Interviewer: How does an antibody grip a surface where acidic side chains, hydrophobic ones and exposed backbone lie close together? That is the problem at this site on a DUF2188 family protein from Rhodanobacteraceae.

The target is: MALVIYDIPFSPDLAGLWHVQMNGVPMENFETRVGAIAYAVQQSKLLGVHNGLQVLVSVEGADGIWREFESNAKRPVSGLQ

The starting antibody Fv is: VH: QVQLQESGPGLVKPSETLSLTCTVSGFSVSGYDWHWVRQAPGKGLEWLGVIRQDGRTFYNTPFTSRLTISVDTSKNQFSLKLSSVTAADTAVYYCARGSNRYLDHWGQGTLVTVSS VL: EIVLTQSPDFQSVTPKEKVTITCRASQSIGHGLHWYQQKPDQSPKLLIKHFSELASGIPSRFSGSGSGTDFTLTINSLEAEDAATYYCQQSNGRLFTFGQGTKLEIK

Designer: All the structures and outcomes here are computed predictions, and none is a measurement. Binder residues carry HC or LC, for heavy or light chain, and the others are the target's. Numbering runs sequentially along each chain and follows no antibody scheme.

Interviewer: What does HC S99I do in CDR-H3?

Designer: By the model, this mutant is more likely to bind than the start, so it becomes the running best. Serine rests against Gly24, while isoleucine only grazes Gln21. Elsewhere, HC Gln53 and HC Arg56 gain hydrogen bonds to the target's backbone, so the benefit may be indirect.

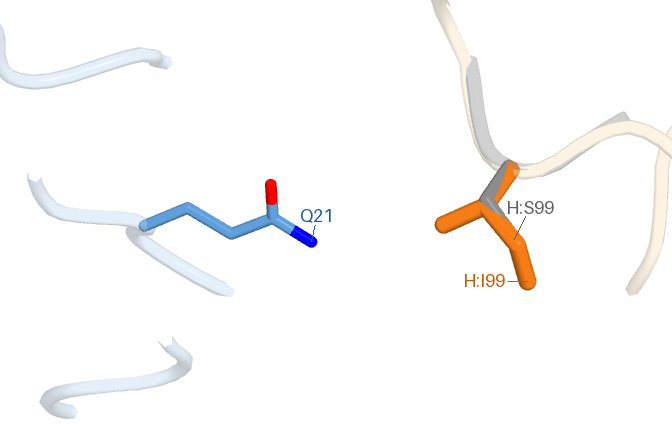
HC S99I near Gln21, with the old binder laid onto the new pose, the old side chain gray, the new one orange and target residues blue. In every panel, a dashed line is a polar contact in that particular model; the discussion ignores those that don't recur across predictions.

Interviewer: How about HC R56L, HC R101I and LC N92A together?

Designer: Binding is predicted to be far less likely, and no reliable pose emerges. In the running best, HC Arg56 and HC Arg101 form salt bridges with Glu60 and Asp7, which hydrophobic replacements cannot make, and LC Asn92 pairs backbones with Trp66. This mutant cannot separate the effects.

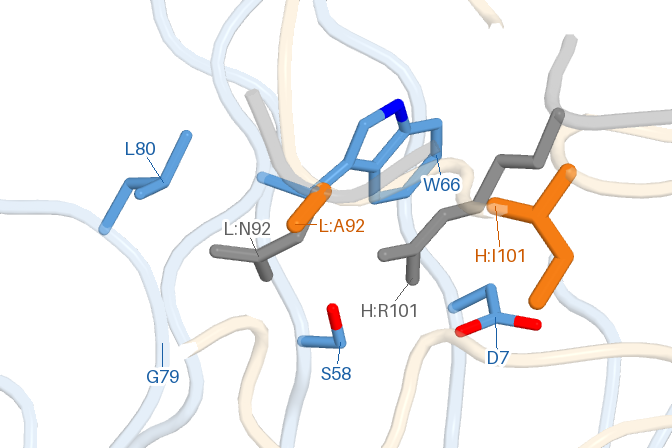
LC N92A and HC R101I, with Asp7, Ser58 and Trp66.

Interviewer: And HC Q53P, HC I99M and LC G30L?

Designer: The model finds this mutant less likely to bind. Proline loses glutamine's hydrogen bond to the Pro12 backbone, methionine still just brushes Gln21, and leucine settles against Ile5 and Glu68. The pose shifts and LC His31 loses its packing against Leu3 and Ile5, so the leucine may only displace existing contacts.

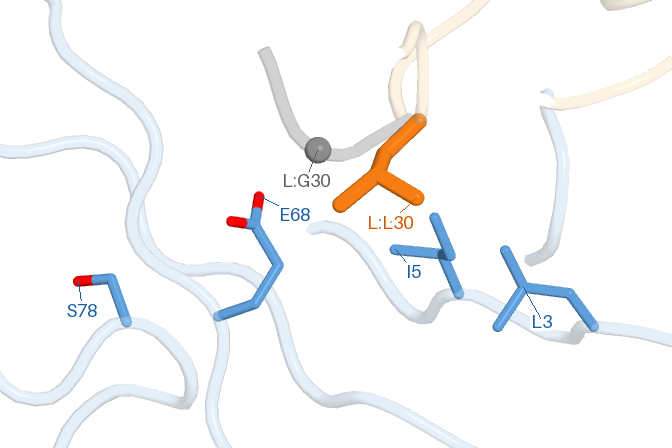
LC G30L, with Leu3, Ile5, Glu68 and Ser78.

Interviewer: What comes of HC V29I, HC G31L and HC R56S?

Designer: They make binding less likely in the model. HC position 29 has no stable contact either way, and HC Leu31 only skims Asp13. Serine gives up arginine's hold on Phe10, Glu60 and the Gly61 and Ala62 backbones, and the pose moves. Lost reach is a plausible cause, though not an isolated one.

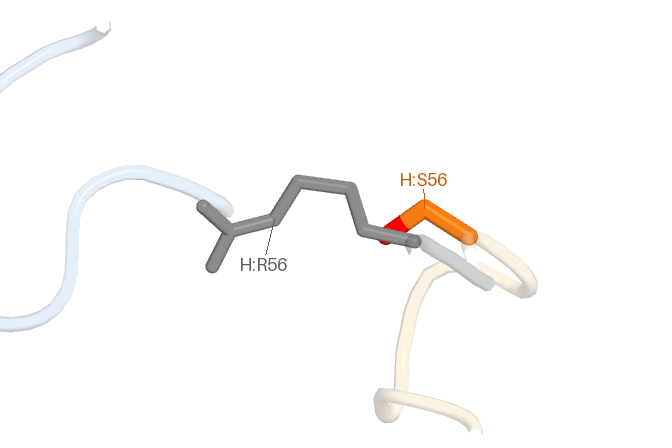
HC R56S, with the old binder laid onto the new pose and no target residue close enough to draw.

Interviewer: What about HC F58K, HC Y102E and LC H31Y?

Designer: This combination is less likely to bind, by the model. Lysine trades packing against Asp63 and Gly64 for a salt bridge to Glu60, which HC Arg56 loses. Glutamate puts negative charge near Asp7, where repulsion is expected. Tyrosine lies against Leu3, Ile5 and Leu56 but lacks histidine's hydrogen bonds to Glu68.

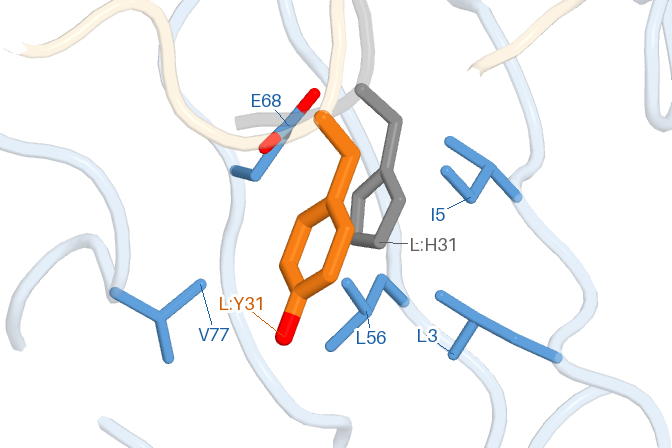
LC H31Y, with Leu3, Ile5, Leu56 and Glu68.

Interviewer: And HC R56N, HC R101L and LC R94F?

Designer: The prediction makes binding far less likely. In a shifted pose, phenylalanine meets Asp63 and Gly64, but asparagine holds nothing steadily. Leucine keeps Trp66 and loses the links to Asp7 and Ser58. Hydrophobic contact seems a poor exchange for the arginines' polar bonds.

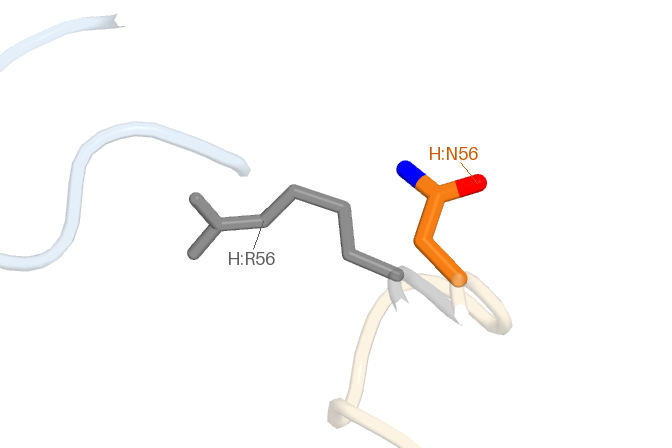
HC R56N, with the old binder laid onto the new pose and no target residue within drawing range.

Interviewer: How do HC D54S, LC H31F and LC K49Q fare?

Designer: The model rates this mutant more likely to bind, and all three mutations join the running best. Phenylalanine lies against Leu56, Glu68 and Val77, a partly hydrophobic patch that should suit its ring. Serine and glutamine give up hydrogen bonds to Ser11 and Gly24, respectively. As the pose shifts, HC Arg56 leaves Phe10 and Glu60, HC Gln53 pairs backbones with Leu14, and HC Arg101 bridges to Glu68. No single mutation can take the credit.

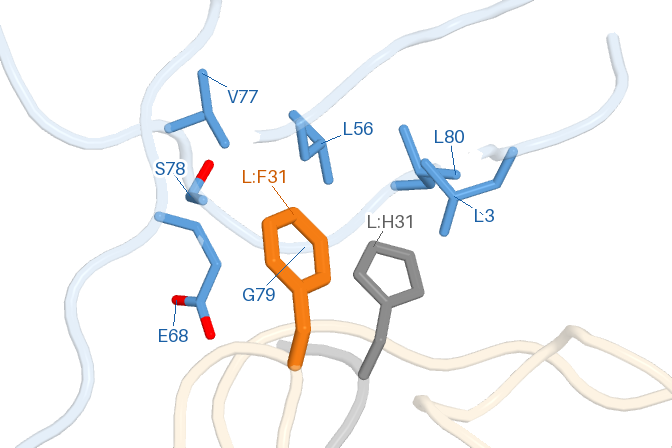
LC H31F, with Leu3, Leu56, Glu68 and Val77.

Interviewer: What does LC S91Y do in CDR-L3?

Designer: It leaves the design far less likely to bind, by the model. Serine lightly touches Trp66, whereas tyrosine finds no lasting contact, and LC His50 loses its hydrogen bond to Asp7. The larger ring may disturb neighboring loops.

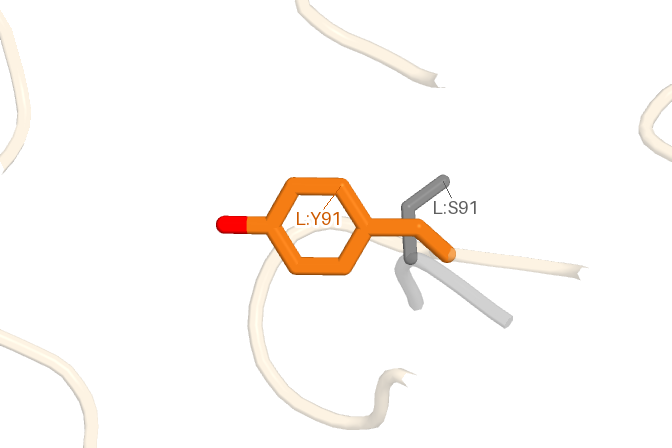
LC S91Y, with no target residue close enough to draw.

Interviewer: And HC N100S in CDR-H3?

Designer: Binding becomes less likely in the prediction. Asparagine rests against Pro9 and Trp66, and the shorter serine keeps only Trp66. Backbone bonds to Leu14, Ala62 and Gly64 also go, and gains elsewhere, including a salt bridge from HC Arg101 to Asp7, apparently do not compensate.

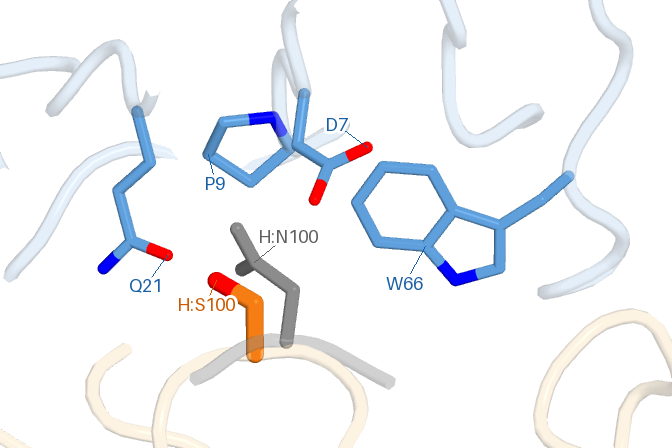
HC N100S, with Asp7, Pro9, Gln21 and Trp66.

Interviewer: What about HC R101I alone?

Designer: The model judges it far less likely to bind and cannot place it with confidence. Arginine lies against Asp7 and Trp66, hydrogen-bonds to Ser58 and pairs with Glu68. Isoleucine offers neither the charge nor a side-chain donor.

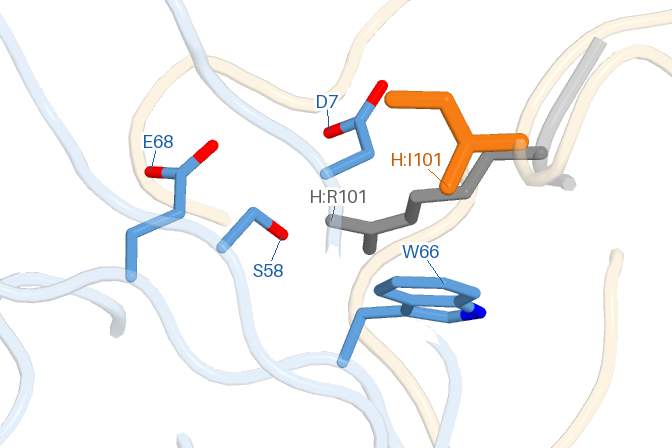
HC R101I, with Asp7, Ser58, Trp66 and Glu68.

Interviewer: And HC R101W?

Designer: This mutant is also predicted to be far less likely to bind, with no dependable pose. Tryptophan has bulk and a hydrogen-bond donor but cannot form the salt bridge to Glu68, which suggests that size is not enough.

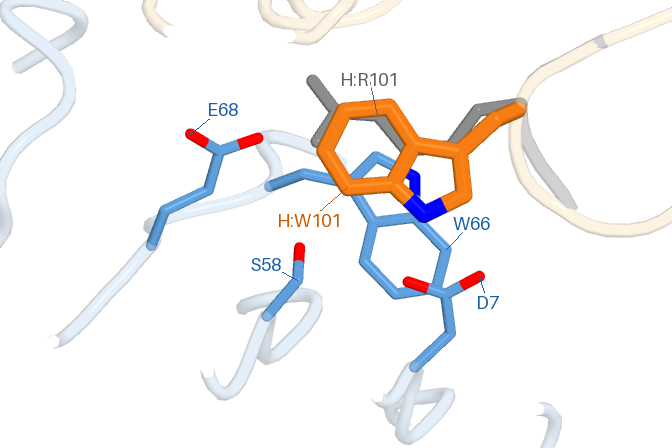
HC R101W, with Asp7, Ser58, Trp66 and Glu68.

Interviewer: How does HC R101N compare?

Designer: Again the model makes binding far less likely than for the running best, and the pose is uncertain. Asparagine is polar, but short and neutral. Together these replacements suggest that the spot by Asp7 and Glu68 needs a long, positively charged side chain.

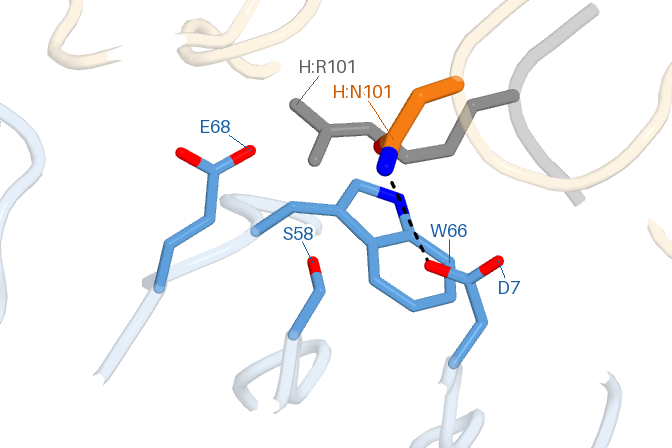
HC R101N, with Asp7, Ser58, Trp66 and Glu68.

Interviewer: What happens with HC R52H in CDR-H2?

Designer: By the model, it is far less likely to bind. Arginine forms a salt bridge with Glu60, while histidine makes no stable contact. Being shorter and mostly uncharged, it probably cannot engage that acid.

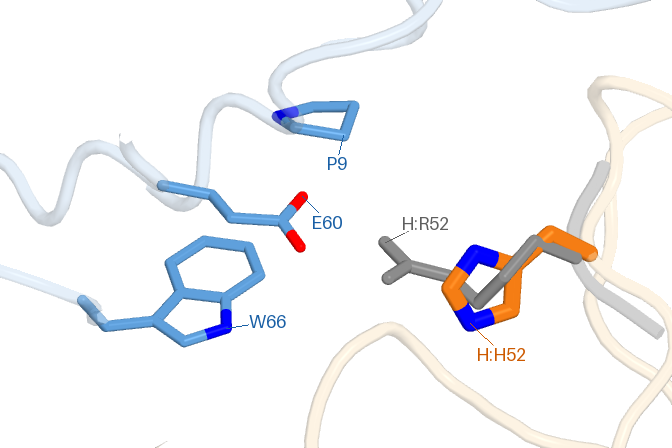
HC R52H, with Pro9, Glu60 and Trp66.

Interviewer: And next door, HC Q53R?

Designer: The predicted chance of binding falls sharply. Glutamine fits along Pro12 and Asp13, with bonds to the Ser11 and Leu14 backbones. Of these, arginine keeps only packing against Asp13, without a salt bridge. Fit seems to matter more than charge along this loop.

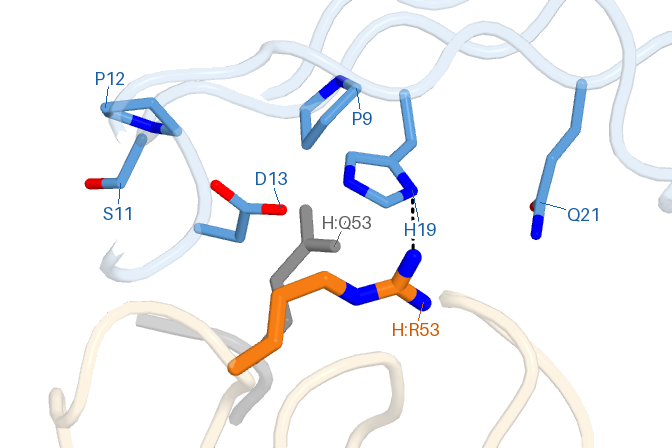
HC Q53R, with Ser11, Pro12 and Asp13.

Interviewer: What does LC N92M do in CDR-L3?

Designer: This mutant comes out of the model less likely to bind. Asparagine by now only grazes Ile65 and Trp66. Methionine gains a backbone pairing with Trp66, but LC Gly93 and LC Arg94 lose their bonds to the Gly64 and Ala62 backbones, which may cost more.

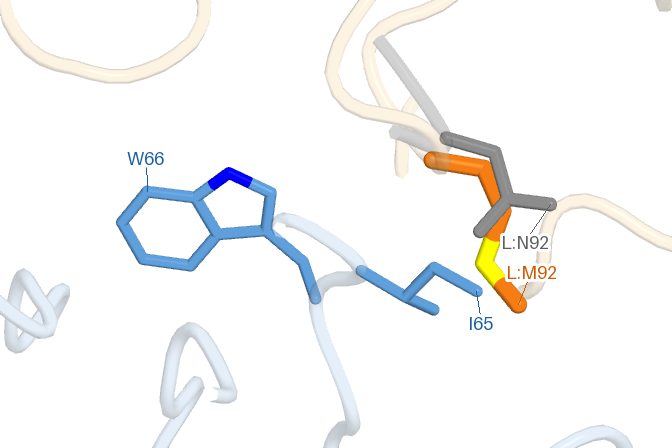
LC N92M, with Ile65 and Trp66.

Interviewer: And LC N92R?

Designer: Binding is more likely, by the model, and this becomes the running best. Like methionine, arginine pairs backbones with Trp66 while the LC Gly93 bond goes. However, it also leans on Ile65, and LC Arg94 keeps Ala62 and gains packing against Gly64. Those differences may explain the result, since no new salt bridge appears.

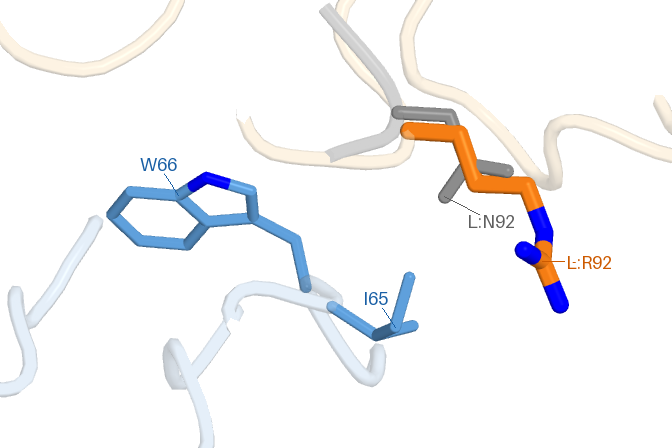
LC N92R, with Ile65 and Trp66.

Interviewer: What about HC S54T in CDR-H2?

Designer: The model finds it far less likely to bind. Serine skims the loop from Ser11 to Leu14, while threonine presses against Ser11. HC Gln53 loses its hold on Ser11 and Pro12, and HC Asn100 leaves Pro9. The extra methyl group may crowd a close fit.

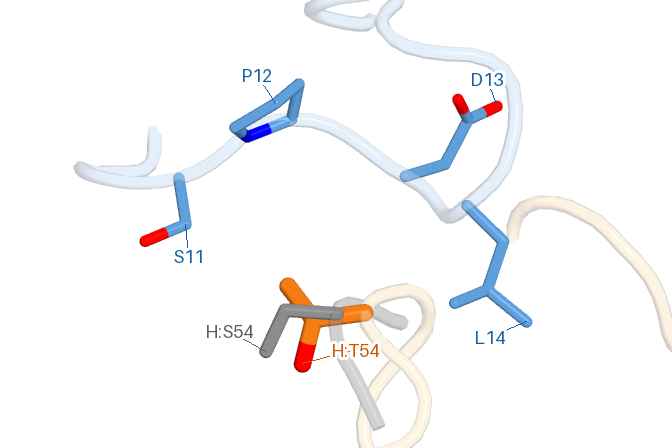
HC S54T, with Ser11, Pro12, Asp13 and Leu14.

Interviewer: Which design is best overall?

Designer: The one carrying HC D54S, HC S99I, LC H31F, LC K49Q and LC N92R. By the model, it is far more likely to bind than the start, and its interface is confidently predicted.

Its sequence is: VH: QVQLQESGPGLVKPSETLSLTCTVSGFSVSGYDWHWVRQAPGKGLEWLGVIRQSGRTFYNTPFTSRLTISVDTSKNQFSLKLSSVTAADTAVYYCARGINRYLDHWGQGTLVTVSS VL: EIVLTQSPDFQSVTPKEKVTITCRASQSIGFGLHWYQQKPDQSPKLLIQHFSELASGIPSRFSGSGSGTDFTLTINSLEAEDAATYYCQQSRGRLFTFGQGTKLEIK

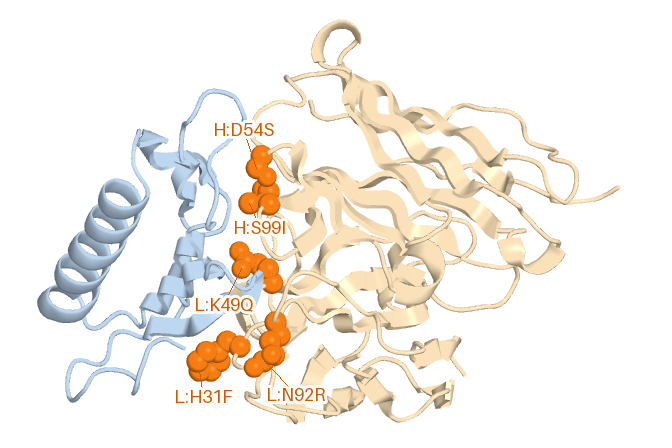
The whole final complex, with the target pale blue, the binder pale orange and side chains that differ from the start as orange spheres.

Interviewer: So what does this target want from a binder?

Designer: The predictions favor long, positive side chains at particular acids: HC Arg52 at Glu60, and HC Arg101 among Asp7, Ser58, Trp66 and Glu68. From Pro9 to Leu14 they favor neutral polar residues that fit closely, namely HC Asn100, HC Gln53 and a small HC Ser54. HC Ile99 supplies hydrophobic packing at Gln21 and Gly24, and LC Arg92 follows the strand at Ile65 and Trp66. The rings of LC Phe31, LC His50 and LC Phe51 cover Leu56, Ile5 and Leu3, though no mutant isolates their roles.

The predictions disfavor replacing HC Arg52 or HC Arg101, shortening HC Asn100, and adding bulk at HC Gln53, HC Ser54 or LC Ser91. More tentatively, they disfavor placing an acid beside Asp7.